Researcher: A histidine stands out in this site on a bacterial HPr family phosphocarrier protein, and our binder is a nanobody.

The target is: MPVSESVHQSHTRVVEIANEFGLHIRPASVFVKVASEYDSDLIVEKDGNEVAGKSIFGLMSLEAARGSKLHLTARGNDAVDMLERLVSLVECQFQEEA

The starting nanobody is: EVQLQASGGGLVQAGGSLRLSCAASRSLLDLYFIGWYRQAPGKQRELVASIFSGGGTFYPDSVKGRFAISRDNAENTVYLQMNSLKPEDTAVYYCNTLDFDLEEFWGQGTQVTVSS

Predicted complex (target, then binder):
């Protein structure tokens, strides 16, 4: 029987936005697209403000500039896989040109 | 391929109003997002207004209630109405767009200068 304990647990990762224009429309849209490929719930928090991580309006409302730290919290069967994918995406600056 | 042409910038006194235009080379119905950014010397480029294909809009707190974005699909043009202008609104204003394939296009900037 596979272990499903991750469905009941929250997993959190912290990332820093390094993009020149921050989490503007393109990186925010890519983030939502990737997160939406997974079933798990996702909350993104910045400076005490929490938003739904699969909401483009939510992410835009954070106004996350370059240097912002985001706390990504996920819950669900594929939460760890989703977070690993999103962390990698942020760390490569959403594949934006240098 | 989308070409954007921004216009309408100029010099205006504090408290005044200005309307910027962004003409697109393609139908606005083909675009997921159209927005206005601004950049003042020594500062990061920041979003000041946006409109999504479904009609939803977003404004940061610094301009909310003063700036209004609208579109004219027949003319393939997006407008930024800027009211109650302050000296800190002085910047080069750029329009940009994101199509449904998440390809991003930028227009050339237009200078807005607000004198005290």
């Amino acid at each position: 029987m596979p272990v499903s304990e991750s469905v009941h647990q929250s997993h959190t990762r912290v990332v820093e936005i390094a993009n020149e224009f921050g989490l503007h429309i393109r990186p925010a849209s890519v983030f939502v697209k990737v997160a939406s490929e997974y079933d798990s719930d996702l909350i993104v928090e910045k400076d005490g403000n929490e938003v739904a991580g699969k909401s483009i309006f939510g992410l835009m409302s954070l106004e996350a500039a370059r240097g912002s730290k985001l706390h990504l919290t996920a819950r669900g069967n594929d939460a760890v896989d989703m977070l690993e994918r999103l962390v990698s995406l942020v760390e490569c600056q959403f594949q934006e040109e240098a | 391929e989308v070409q954007l042409q921004a216009s309408g910038g100029g010099l205006v006194q504090a408290g005044g109003s200005l309307r910027l235009s962004c003409a697109a080379s393609r139908s606005l119905l083909d675009l997921y997002f159209i927005g206005w950014y601004r950049q003042a010397p020594g500062k990061q480029r920041e979003l000041v207004a946006s409109i999504f294909s479904g009609g939803g809009t977003f404004y940061p707190d610094s301009v909310k209630g003063r700036f209004a974005i609208s579109r004219d699909n027949a003319e393939n043009t997006v407008y930024l109405q800027m009211n109650s202008l302050k000296p800190e609104d002085t910047a080069v204003y750029y329009c940009n767009t994101l199509d449904f394939d998440l390809e991003e296009f930028w227009g050339q900037g237009t200078q807005v200068t607000v004198s005290s």

How should I read the results?

Modeller: Structures and binding effects all come from prediction, so treat them as plausible guesses rather than measurements. That histidine is the target's H24, in a loop beside a helix. Numbering is sequential along each chain, without an antibody scheme.

Researcher: The first round changes the binder from F to M at position 58 and L to I at position 98. F58 in CDR2 touches the target's M60 and S61; L98 in CDR3 touches I25 and R26.

Modeller: The modelled interface deteriorates. No reliable pose emerges, and neither substitution can be blamed individually.

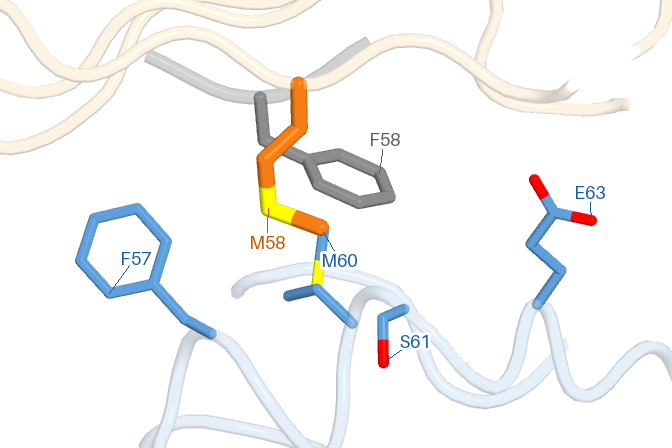
F to M at position 58 near F57, M60, S61 and E63, with the old side chain gray, the new orange and target residues blue. In every panel, a dashed line is a polar contact in that particular model; some don't hold up in repeat predictions, and the text doesn't count them.

Researcher: What about E to A at position 104? This CDR3 glutamate hydrogen-bonds to the target's H24 and lies against R26.

Modeller: That is predicted to be very damaging, leaving the pose uncertain. Alanine's side chain cannot hydrogen-bond, so a polar anchor is probably lost.

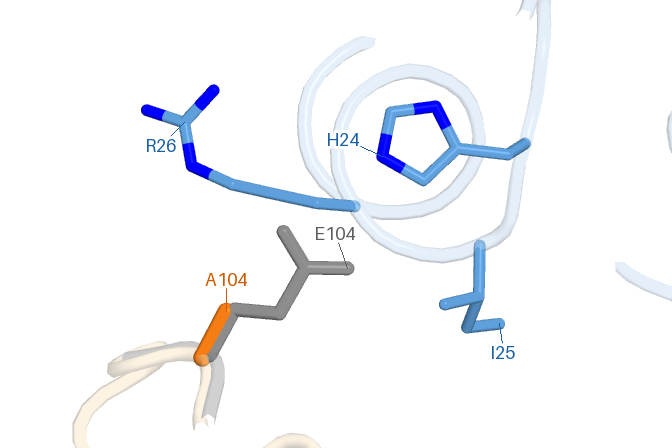
E to A at position 104, overlaid on the earlier pose, with H24, I25 and R26.

Researcher: And F to L at position 33 in CDR1, which rests on the target's I25?

Modeller: The predicted effect is strongly negative, with no dependable placement. Leucine may lack the broad, flat face needed here.

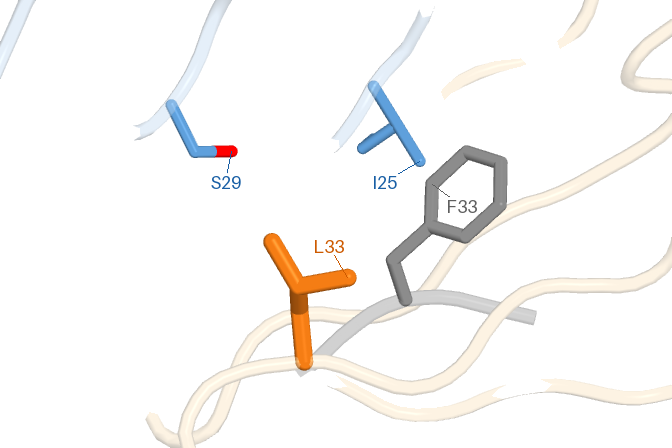
F to L at position 33, with I25 and S29.

Researcher: Next is F to L at position 58, the ring touching the target's M60 and S61.

Modeller: The modelled interface improves, making this the incumbent. L58 contacts F57 and M60, so a compact, branched side chain may suit that hydrophobic pair better.

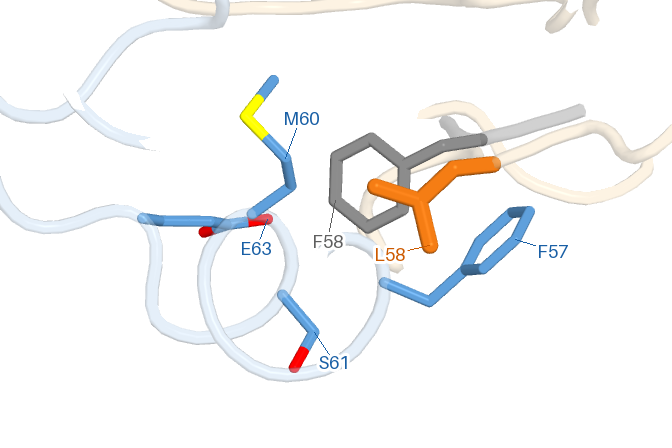
F to L at position 58, with F57, M60, S61 and E63.

Researcher: Then L to W at position 58, where leucine meets the target's F57 and M60?

Modeller: It is far inferior by the score. W58 keeps only M60, and the binder's framework loses contacts: Y37 with H24, Q44 with R66's backbone, and R45 with F21. The bulky ring probably unseats the nanobody.

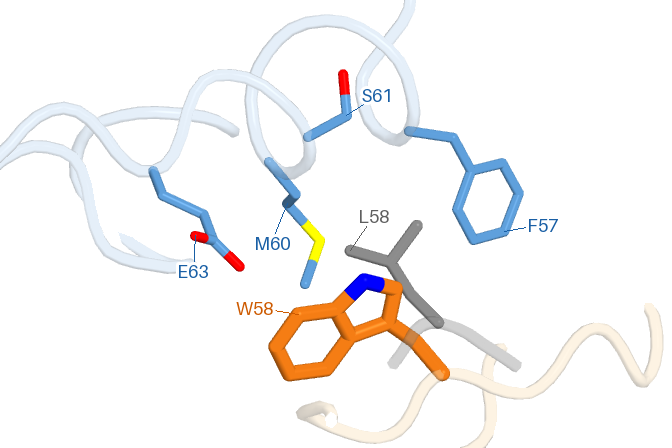
L to W at position 58, with F57, M60, S61 and E63.

Researcher: How about F to W at position 52? This CDR2 ring covers the target's I25, I56 and F57.

Modeller: It is predicted to be highly deleterious. W52 keeps those partners and adds M60, but the binder's L102 leaves V30. Extra bulk may disturb the fit elsewhere.

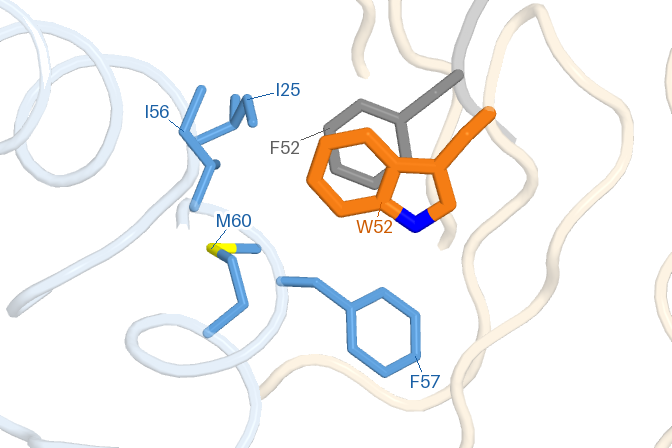
F to W at position 52, with I25, I56, F57 and M60.

Researcher: And F to M at position 52, against those same three residues?

Modeller: The modelled interface deteriorates sharply. M52 retains only F57. The binder's Y32, L47 and S50 gain contacts, but Y37, Q44 and R45 lose theirs. A flexible chain apparently cannot span the patch as phenylalanine does.

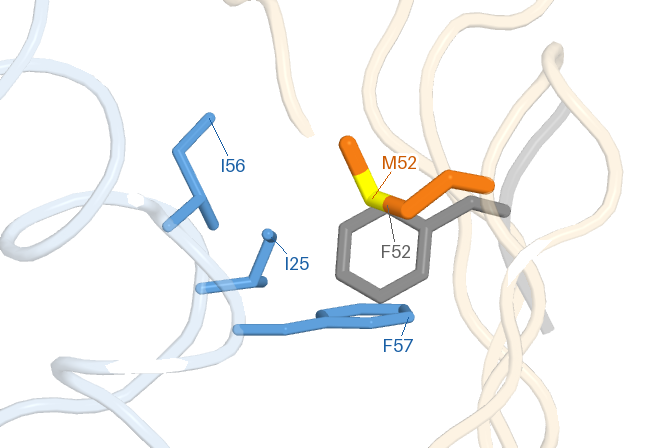
F to M at position 52, with I25, I56 and F57.

Researcher: What of N to H at position 96, a CDR3 residue grazing the target's I25?

Modeller: The predicted effect is heavily negative, and no convincing pose forms. There may be too little room for a ring.

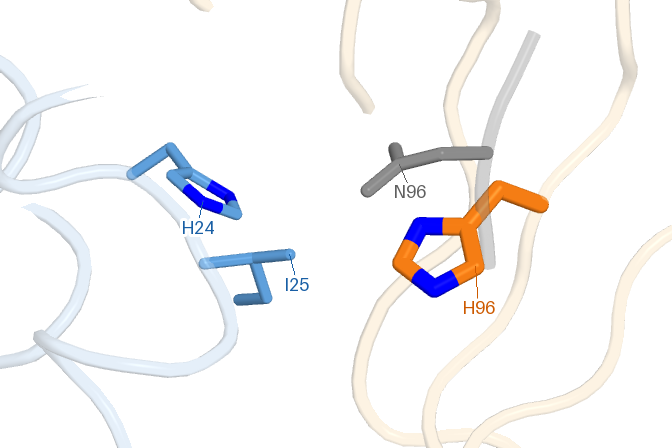
N to H at position 96, with H24 and I25.

Researcher: Now F to I at position 52, the ring over the target's I25, I56 and F57.

Modeller: This is much inferior by the score, without a trustworthy pose. Isoleucine is hydrophobic too, so shape likely matters here.

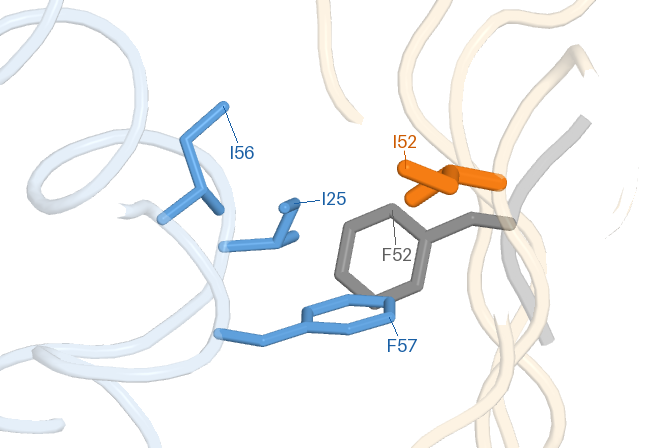
F to I at position 52, with I25, I56 and F57.

Researcher: What about F to Y at position 33? In the incumbent, F33 touches the target's I25 and M60.

Modeller: That is predicted to be advantageous and carries forward. Y33 keeps both partners, while the binder's L47 gains M60. The ring is preserved, though the contacts don't reveal what the hydroxyl adds.

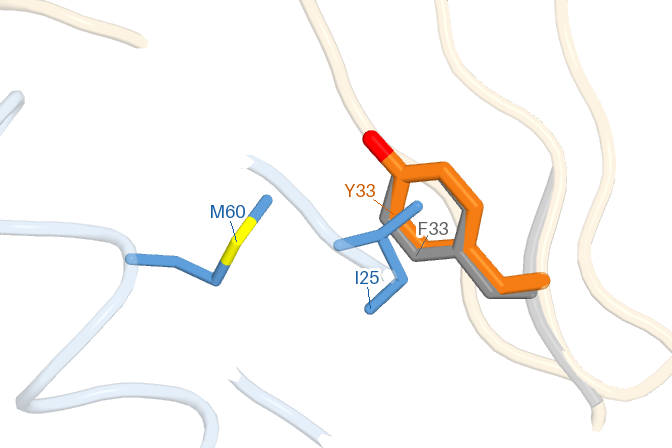
F to Y at position 33, with I25 and M60.

Researcher: Next, S to N at position 50, a CDR2 residue just brushing the target's M60.

Modeller: The modelled interface deteriorates greatly. The pose shifts and N50 meets I25. The binder's Y32 and L102 reach K33, but Y33 loses M60, Y37 loses H24 and Q44 loses R66. The larger amide may crowd the interface.

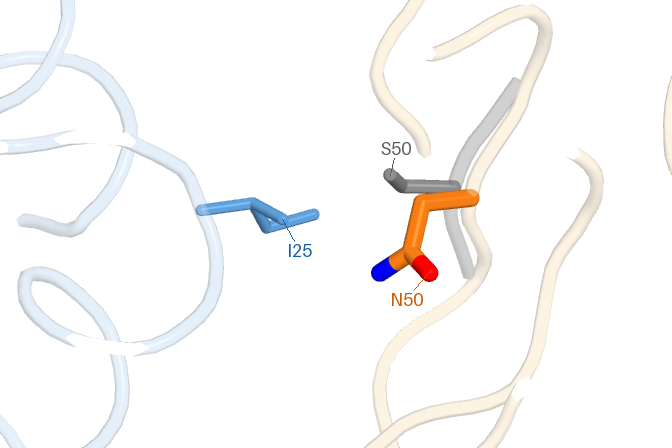
S to N at position 50 beside I25, with the old binder overlaid on the new pose.

Researcher: This round pairs I to V at position 34 in CDR1 with G to D at position 55 in CDR2. Neither old residue consistently touches the target.

Modeller: Together they are predicted to be beneficial, and both join the incumbent. Neither new residue makes steady contact, so the interface doesn't explain the gain, and their contributions cannot be separated.

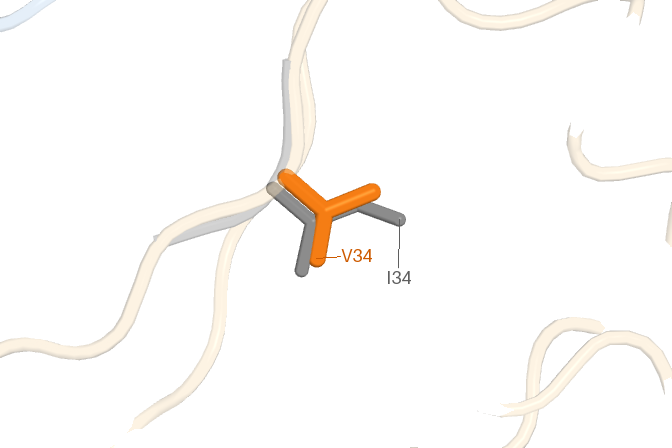
I to V at position 34, with no target residue near enough to draw.

Researcher: And N to Y at position 96, where asparagine skims the target's H24 and I25?

Modeller: By the score, it is far inferior. Y96 lies against I25 and the binder's L102 gains a backbone hydrogen bond to R26. However, Y37 loses H24 and its bond to I25's backbone, and Q44 loses R66. As with histidine, space seems limiting.

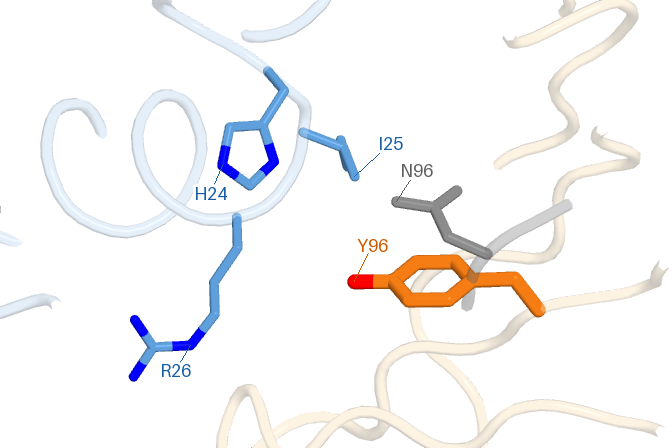
N to Y at position 96, with H24, I25 and R26.

Researcher: In CDR1, take L to F at position 29 with Y to F at position 32. The binder's L29 has no steady partner, and Y32 lightly touches the target's S29 and I56.

Modeller: The pair is predicted to be severely damaging. F29 still lacks a partner, F32 settles against I56, and Y37 loses its bond to I25's backbone. Either substitution might reshape the loop.

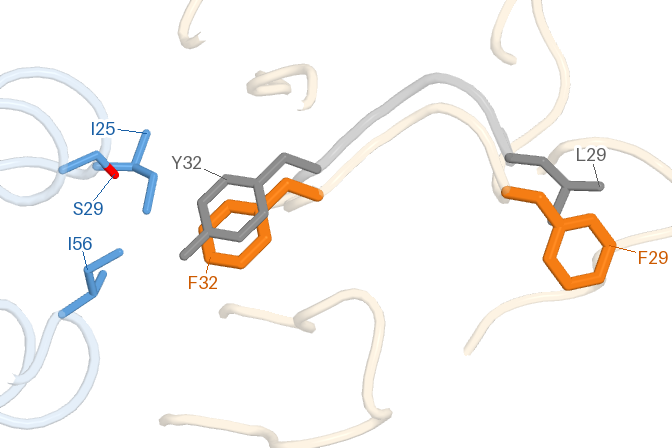
Y to F at position 32 and L to F at position 29, with the target's I25, S29 and I56.

Researcher: What about Y to F at position 33 plus L to F at position 58? Y33 touches the target's I25 and M60; L58 touches F57 and M60.

Modeller: The predicted effect is strongly negative. F33 keeps only I25, while F58 retains its partners and adds S61. This reverses two earlier gains, so both may contribute.

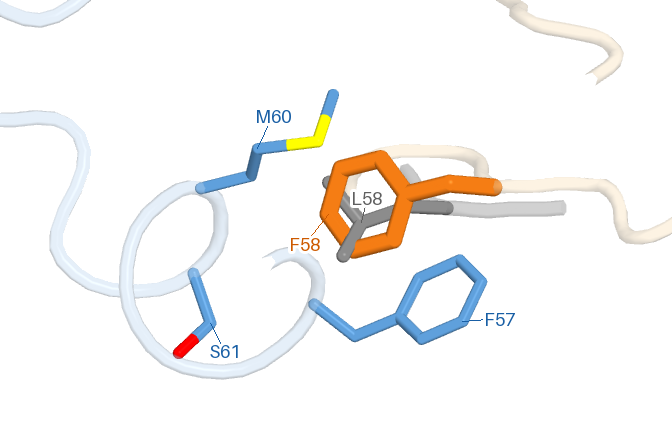
L to F at position 58, with F57, M60 and S61.

Researcher: Then L to E at position 98, which sits against the target's I25 and R26?

Modeller: The modelled interface deteriorates badly. E98 keeps I25 and hydrogen-bonds to S29, but leaves R26. Despite gains at the binder's Y32, F52 and L102, Y37 and Q44 lose hydrogen bonds and R45 loses F21. Burying a charge beside I25 is probably costly.

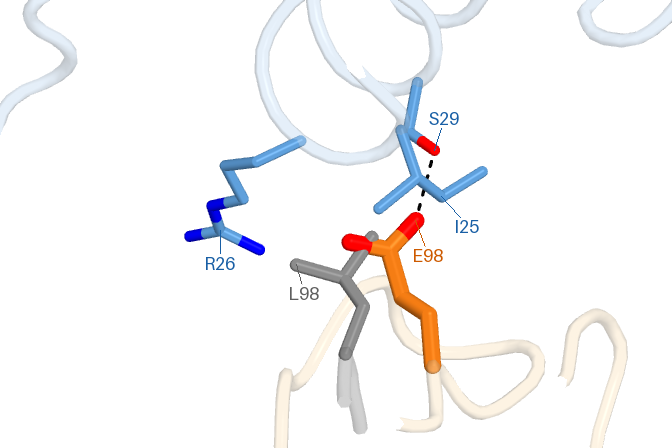
L to E at position 98, with I25, R26 and S29.

Researcher: And Y to E at position 33, the ring on the target's I25 and M60?

Modeller: It is predicted to be very deleterious, with the pose unresolved. A carboxylate likely suits those nonpolar neighbours poorly.

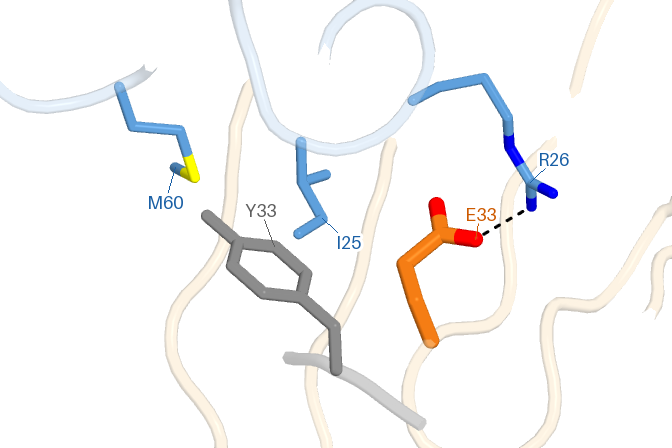
Y to E at position 33, with I25, R26 and M60.

Researcher: Consider G to Y at position 56 with E to Q at position 104. G56 in CDR2 grazes the target's F57. E104 bonds to H24 and touches R26, near the target's similarly charged E96.

Modeller: This is far inferior by the score and yields no credible pose. Tyrosine may crowd F57, or losing the charge beside R26 may outweigh any relief from E96; the pairing leaves that open.

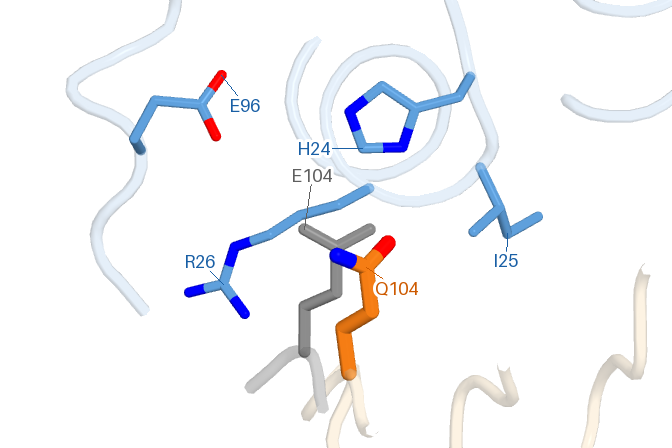
E to Q at position 104, with H24, I25, R26 and E96.

Researcher: Which design comes out best overall?

Modeller: The incumbent carrying Y33, V34, D55 and L58. It is far superior to the start by the score, with a confidently predicted interface.

Its sequence is: EVQLQASGGGLVQAGGSLRLSCAASRSLLDLYYVGWYRQAPGKQRELVASIFSGDGTLYPDSVKGRFAISRDNAENTVYLQMNSLKPEDTAVYYCNTLDFDLEEFWGQGTQVTVSS

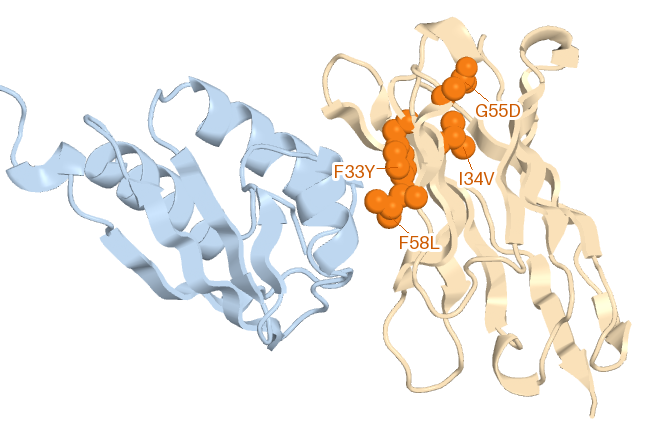
The final complex, with the target pale blue, the binder pale orange and side chains differing from the start as orange spheres.

Researcher: So what does this target want from a binder?

Modeller: The predictions favor closely fitted hydrophobic cover over the target's I25, I56, F57 and M60: tyrosine at binder position 33, phenylalanine at 52 and leucine at 58. In CDR3, they favor keeping L98 against I25 and R26, and E104 bonded to H24, while L102 covers S29 and V30.

The framework contributes too: Y37 meets H24 and I25's backbone, Q44 bonds to R66's backbone, L47 touches M60, and R45 and W106 touch F21.

The predictions argue against enlarging binder positions 50 and 96, tryptophan at 52 or 58, nonaromatic residues at 33 or 52, and negative charge at 33 or 98. New local contacts often accompany a poorer prediction when others are lost across the interface.